# Nanobody variants against a DUF86 domain-containing protein

Target, a DUF86 domain-containing protein: MKDEVLSKLEKLQEYLRILRNYRSHSLEDLKKDVTLRGAVERYLEVSIECCLDIGEMIISWERARKPETYREVIEILGEIGVLPGDFADKFAPAAGFRNILVHMYAEIDVERVYLYLQRDLEDIEKFAVFVARYLEELAD

Starting nanobody, numbered sequentially along the chain: QVQLVESGGGLVQAGGSLRLSCAASGSISSANRMGWYRQAPGKQRELVAAIYSTGRTNYADSVKGRFTLSRDNAKNTVYLQMNSLKPEDTAVYYCNVIQKSEYWGQGTQVTVSS

Modelled complex:
Amino acid sequence: MKDEVLSKLEKLQEYLRILRNYRSHSLEDLKKDVTLRGAVERYLEVSIECCLDIGEMIISWERARKPETYREVIEILGEIGVLPGDFADKFAPAAGFRNILVHMYAEIDVERVYLYLQRDLEDIEKFAVFVARYLEELAD
Amino acid sequence: QVQLVESGGGLVQAGGSLRLSCAASGSISSANRMGWYRQAPGKQRELVAAIYSTGRTNYADSVKGRFTLSRDNAKNTVYLQMNSLKPEDTAVYYCNVIQKSEYWGQGTQVTVSS
């Protein structure tokens, strides 16, 4: 389990590096360039999905209560002490944003994507840091 | 605010025992994760033991079989029973608590003489 989560965490760090490079683009660039917009949307989607997959693995390993929604994945990580509770509350809405990216791509609000890219990557980074610490605290 | 009240540190001869306690007080109702870290002079702070709200415990390899972590959830208190102490256990021991935020105690000195 630890090695699987470590592998996903490495992928998440790669996605974050790519997303940080995309921050140099303006909102207008995202509106005009469908290829650029698609790349940003895809990397945001896979980054958040990676966080949720990691969360489900940890929840299963800890034998905590089963999440009924993707939002609950993040909430349960707060309940069991992997994430601080305030951070879990702040980050839990990312599940809803990922759901929009996956299921409603034709109606995606480009301004919402832009703001997430510019303002909210730090939450994904913090998630990665808390998970890395949790893994360090696991024996073996 | 939240205060972490540490006690039980001191000077002990090698082979002896100490019991550390850390009580979380203030606006915190129940800690989700509690634990102990230690830092020896010139070294980085390292995990000693942690307990999660699921009841899972983790110990550093250097203390397994000698140290026992337990918690009283009703009092938001964690205990570290340290047996068969060695000079290399000499360090400042810090309580750490995760709930709404992450909290750290001020540390308590444990000195093990040979």

All structures and binding outcomes here came from computed predictions of the interface, and none was measured.

## 1. Y52T/N58L

The CDR2 pair Y52T/N58L was predicted to destabilize the complex relative to the starting design, which remained the parent. Binder Y52 had rested against target G81 and Y134 and hydrogen-bonded to E137, while binder N58 only grazed target E137, L138 and A139. The mutant could not be placed reliably. Threonine was probably too short to replace the tyrosine's contacts, although the leucine may also have contributed.

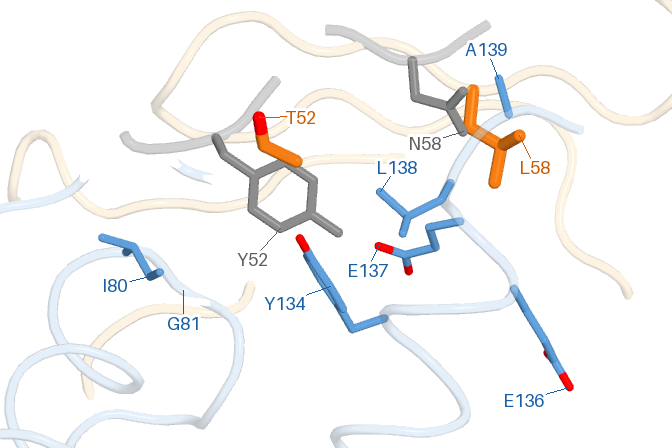
Y52T and N58L near target G81, Y134 and E137, with old side chains in gray, new ones in orange and target residues in blue. Throughout, dashed lines are the polar contacts of just the one model drawn; only those that persist from model to model count as bonds in the text.

## 2. T54Y/R56F

Also in CDR2, T54Y/R56F was predicted to destabilize the complex. In the parent, T54 hydrogen-bonded to target E62 and lay against I80, and binder R56 formed a salt bridge with the same glutamate. No dependable binding mode emerged. Phenylalanine cannot pair with a carboxylate, so lost charge complementarity was a plausible cause, alongside the tyrosine's bulk.

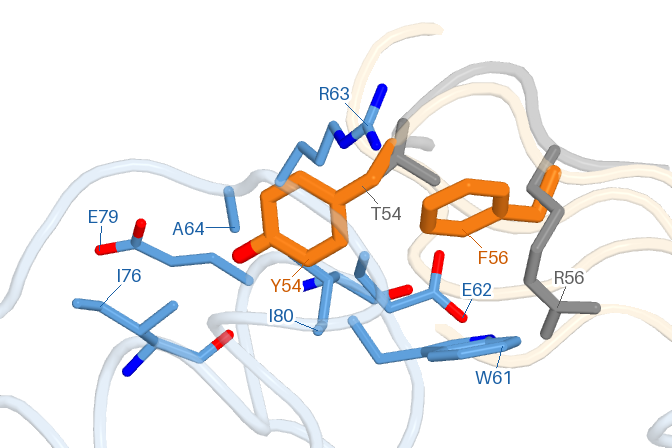
T54Y and R56F laid onto the parent's pose, near target W61, E62 and I80.

## 3. R56V/N58W

With R56V/N58W, the complex was again predicted to be less stable. Valine removed the charge that binder R56 had offered target E62, and tryptophan put a large ring where binder N58 had skimmed target E137 to A139. The mutant's position was uncertain, but the result fitted a need for positive charge beside E62.

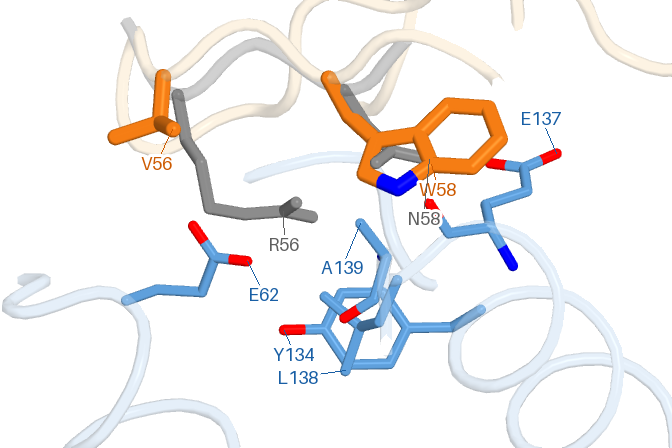
R56V and N58W laid onto the parent's pose, near target E62, E137 and L138.

## 4. T54Y/N58D

Destabilization was predicted for T54Y/N58D, and the starting design stayed the parent. Binder R56 was intact, yet no convincing complex was modelled. Tyrosine may have fitted poorly where the small T54 met target E62 and I80, or aspartate at binder position 58 may have been repelled by target E137.

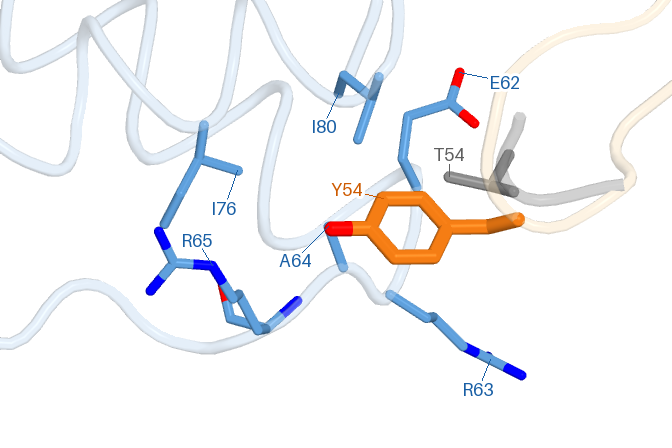
T54Y laid onto the parent's pose, near target E62, A64 and I80.

## 5. N32G/K100N

N32G/K100N, in CDR1 and CDR3, was predicted to stabilize the complex greatly and became the parent. Binder N32 had hydrogen-bonded to the backbone of target G78 and leaned on E79, whereas glycine only brushed target E79, I80 and G81. At binder position 100, asparagine kept the backbone hydrogen bonds to target G85 and D86 but gave up the lysine's packing against D86 and salt bridge to D89.

These lost contacts did not explain the gain. Glycine may have let CDR1 settle more easily against the target's helix end, but neither change was tested alone.

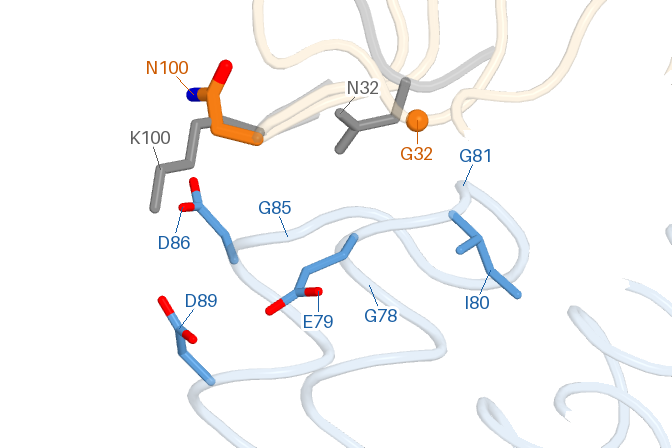
N32G and K100N near target G78, E79, G85, D86 and D89.

## 6. G32D/I98T

A large loss of stability was predicted for G32D/I98T. Binder G32 had sat lightly beside target E79 to G81, and I98 in CDR3 had covered G81 and P84 in a target loop. The mutant had no trustworthy placement. Aspartate would bring negative charge near target E79, and threonine would offer the loop less nonpolar surface, so either could have been responsible.

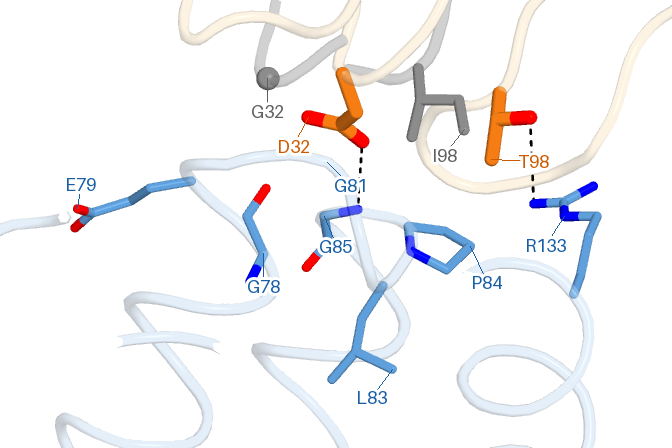
G32D and I98T near target E79, G81 and P84.

## 7. S53Y/N96Y

S53Y/N96Y left predicted stability essentially unchanged and was not carried forward. In CDR2, Y53 traded the serine's hydrogen bond to the backbone of target E79 for packing against I80. In CDR3, Y96 hydrogen-bonded to target E137, where asparagine had only grazed R133.

Binder R33 moved away from target R133 and engaged Y134 and the G81 backbone, and binder Y52 bonded to the backbone of target E137. Hydrogen bonds from binder Y37 to target R133 and binder T54 to target E62 disappeared. Gains and losses apparently cancelled.

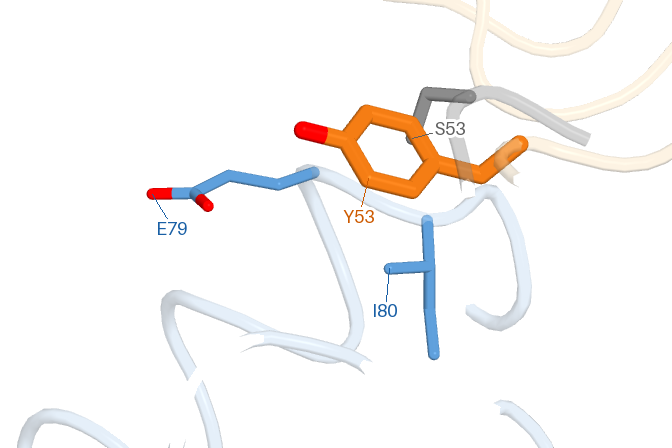
S53Y beside target E79 and I80.

## 8. Y52R/E102D

The next mutant, Y52R/E102D, was predicted to stabilize the complex and replaced the parent. Binder Y52 had been resting against target Y134. Arginine kept that contact, formed salt bridges with target E62 and E137, and hydrogen-bonded to the backbone of I80 and G81. In CDR3, D102 preserved the glutamate's salt bridge to target R133.

Binder R56 and N100 gained hydrogen bonds to the target's W61 backbone and D86, respectively, while binder Y37 and N58 lost theirs to R133 and the E137 backbone. Arginine's long, charged side chain suited a site flanked by glutamates and probably drove the gain, though it was not isolated.

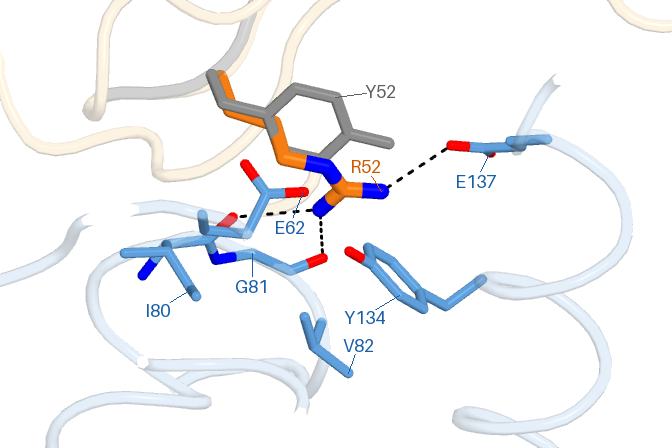
Y52R among target E62, I80, G81, Y134 and E137.

## 9. G32N/N100H

G32N/N100H was predicted to destabilize the complex severely. The restored binder N32 hydrogen-bonded to the backbone of target G78 and pressed on G81, which glycine had touched only lightly. Binder H100 kept the backbone bonds to target G85 and D86 but lost the asparagine's additional hydrogen bond and packing with D86. Binder T54 lost hold of target E62 and A64, while binder N58 regained the backbone of target E137. More contact at binder position 32 was evidently no guarantee of a better prediction.

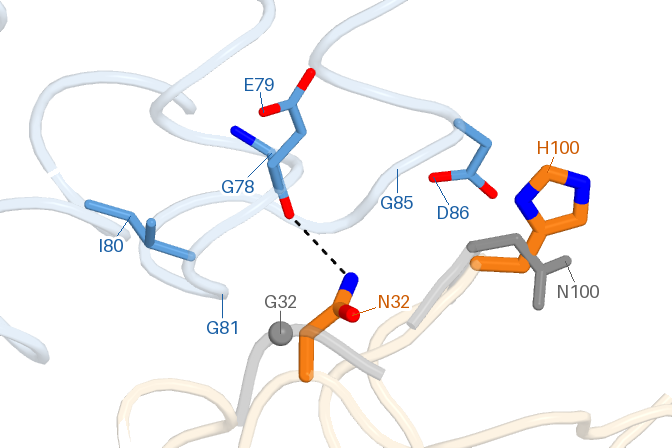
G32N and N100H near target G78, G81, G85 and D86.

## 10. R33K/S101G

Stabilization was predicted for R33K/S101G, making it the new parent. In CDR1, K33 kept the arginine's salt bridge to target E137 and stayed near the like-charged R133, but no longer lay against G81. Binder S101 had grazed target P84 and D86, and glycine grazed only P84. Hydrogen bonds from binder T54 to target E62 and binder N100 to target D86 were lost. The contacts offered no clear reason for the gain, though a slimmer cation or a more flexible CDR3 may have helped.

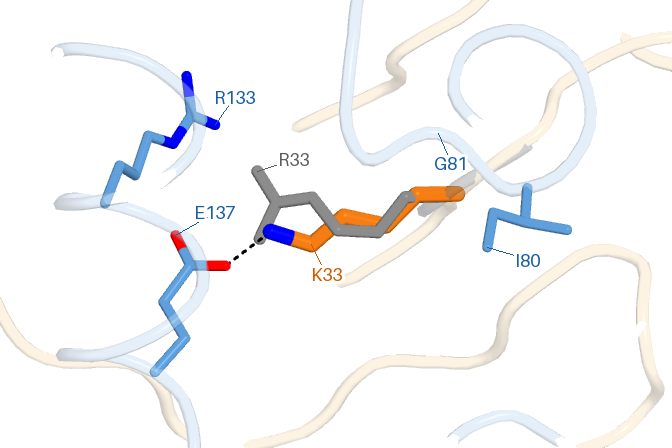
R33K near target G81, R133 and E137.

## 11. G32N/Q99G

For G32N/Q99G, the prediction was a strongly destabilized complex. Binder G32 had skimmed target G78 to G81, and Q99 in CDR3 had formed a backbone hydrogen bond with target G85. The mutant could not be positioned with confidence. Glycine can make the same backbone bond but may have loosened the loop, and asparagine at 32 again accompanied a large loss.

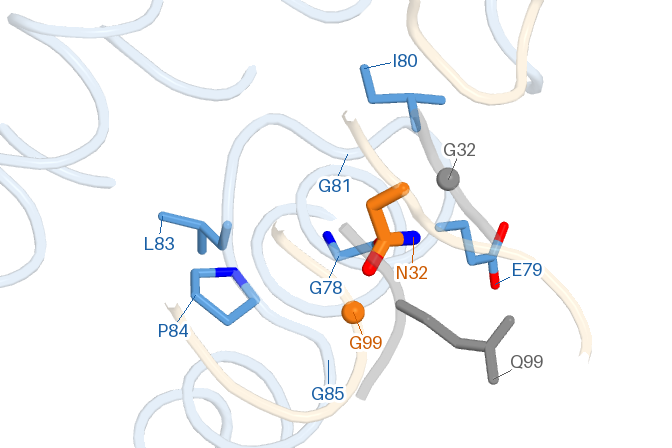
G32N and Q99G near target G78, G81 and G85.

## 12. Y59N/I98T

Y59N/I98T was predicted to leave the complex far less stable, and no reliable binding mode was found. Binder Y59, in CDR2, had no persistent target contact, whereas I98 covered target G81 and P84. The smaller, more polar threonine was therefore the likelier cause, although Y59N could have disturbed the nanobody's own structure.

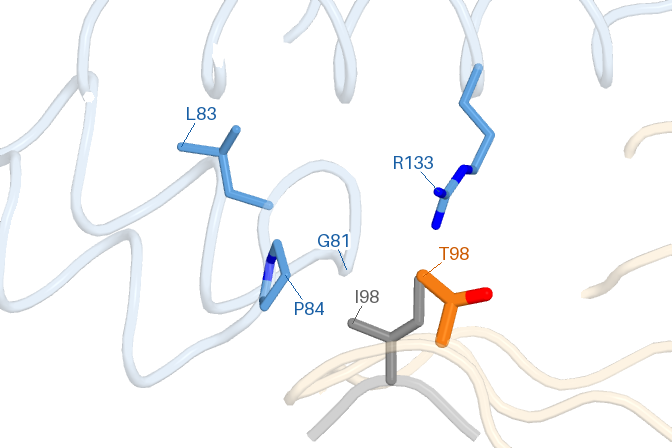
I98T beside target G81 and P84.

## 13. R56E/I98L

Marked destabilization was predicted for R56E/I98L. Binder R56 had held target E62 through a salt bridge and hydrogen-bonded to the W61 backbone, but glutamate made no lasting contact. Binder L98 kept the isoleucine's contacts with target G81 and P84 and added L83, while binder R52 lost its bond to the G81 backbone. Charge reversal beside E62 was the most plausible cause, although leucine's different shape could not be excluded.

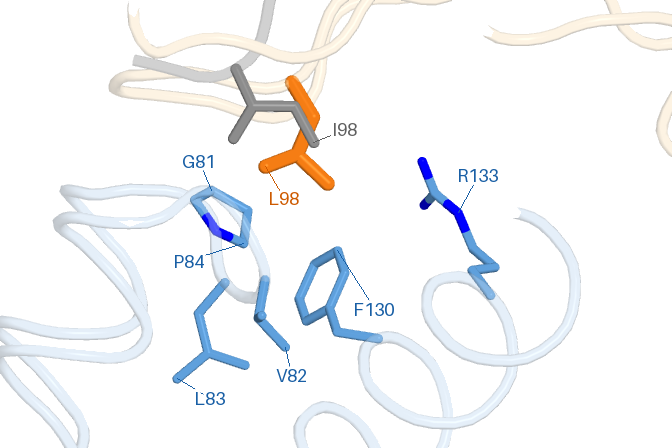
I98L near target G81, L83 and P84.

## 14. G32L/N100R

G32L/N100R was predicted to destabilize the complex. Binder L32 pressed against target G81 in place of glycine's light touch, and R100 reproduced the asparagine's backbone bonds to target G85 and D86 and its packing with D86, without adding a salt bridge.

Binder N58 and D102 gained packing with target E137 and F130, respectively. Binder Y37, S53 and T54 lost contacts with target E137, the E79 backbone and A64, in that order. This pattern suggested that the added bulk had shifted the nanobody.

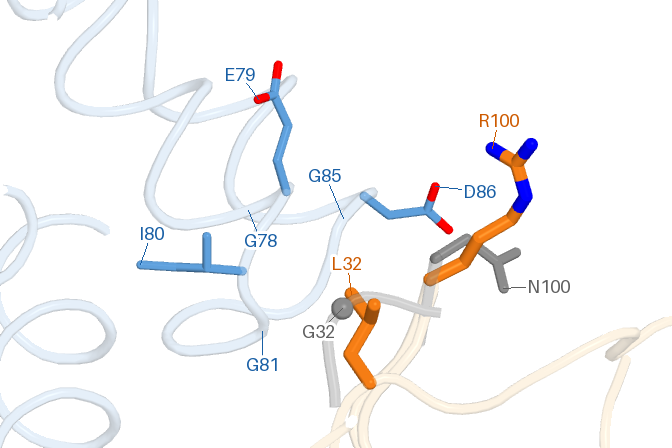
G32L and N100R near target G81, G85 and D86.

## 15. K33H/R52L

The complex was predicted to be greatly destabilized by K33H/R52L. Binder H33 lay against target G81 and E137, replacing the lysine's salt bridge to E137 with a hydrogen bond. Binder L52 still met target Y134 but lost the arginine's salt bridges to E62 and E137 and its bonds to the I80 and G81 backbone.

Binder T54 exchanged target A64 for a hydrogen bond to E62, and binder N58 engaged target E137. These neutral contacts apparently could not make up for the missing positive charges.

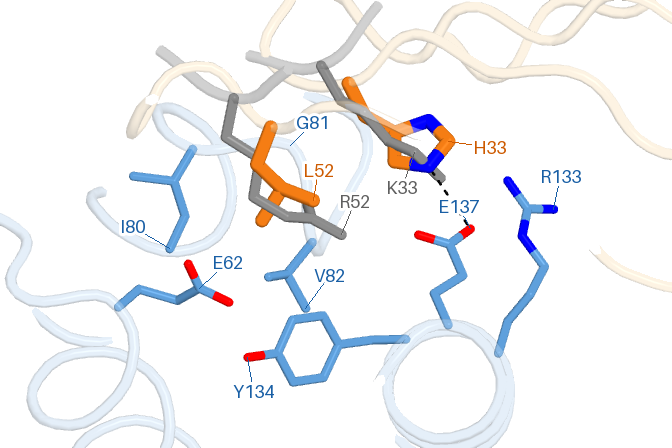
K33H and R52L near target E62, G81, Y134 and E137.

## 16. G32P/I98P

G32P/I98P was predicted to destabilize the complex heavily and was not kept. The parent's light G32 contact with target G78 to G81 and its I98 packing against G81 and P84 gave way to an uncertain placement. Proline restricts the backbone and removes an amide hydrogen, so it may have distorted CDR1, CDR3 or both.

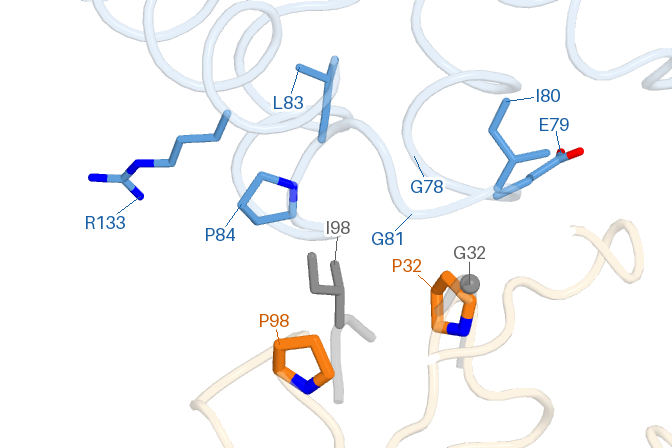
G32P and I98P near target G78, G81 and P84.

## The best design and what the target favored

Mutant 10 was the best overall, carrying N32G/R33K/Y52R/K100N/S101G/E102D. Its interface was modelled with confidence, and its complex was predicted to be far more stable than the starting one.

Final sequence: QVQLVESGGGLVQAGGSLRLSCAASGSISSAGKMGWYRQAPGKQRELVAAIRSTGRTNYADSVKGRFTLSRDNAKNTVYLQMNSLKPEDTAVYYCNVIQNGDYWGQGTQVTVSS

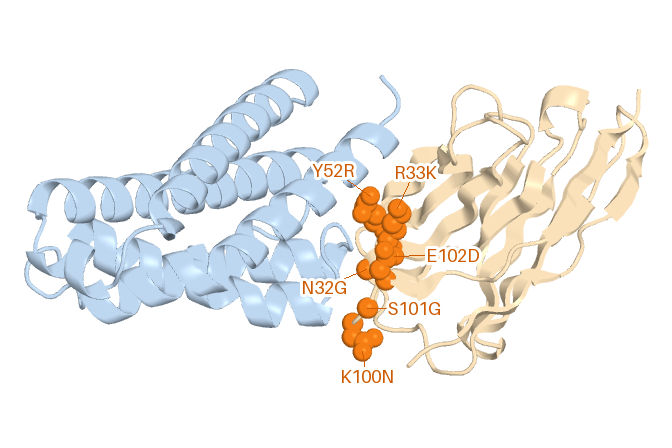
The whole final complex, with the target in pale blue, the binder in pale orange and side chains that differ from the start as orange spheres.

The predictions favored positive charge facing the target's helical glutamates. Binder R52 bridged E62 and E137 while bonding to the I80 and G81 backbone, binder R56 held E62, and binder K33 paired with E137, which framework Y37 and L47 also contacted. Target R133 was met by the acidic D102 and polar N96 of the binder.

Between these charged sites, the predictions favored glycine at binder position 32, a small threonine at 54 against target A64 and I80, and isoleucine at 98 over target G81 and P84. Binder Q99 and N100 supplied backbone hydrogen bonds at target G85 and D86, where the original lysine's salt bridge to D89 was dispensable.

Because every mutant combined changes, these preferences remained inferences. The predictions argued against any side chain tried in place of binder G32, a short or purely nonpolar residue at 52, tyrosine at 54, loss of positive charge at 56, and threonine, leucine or proline at 98.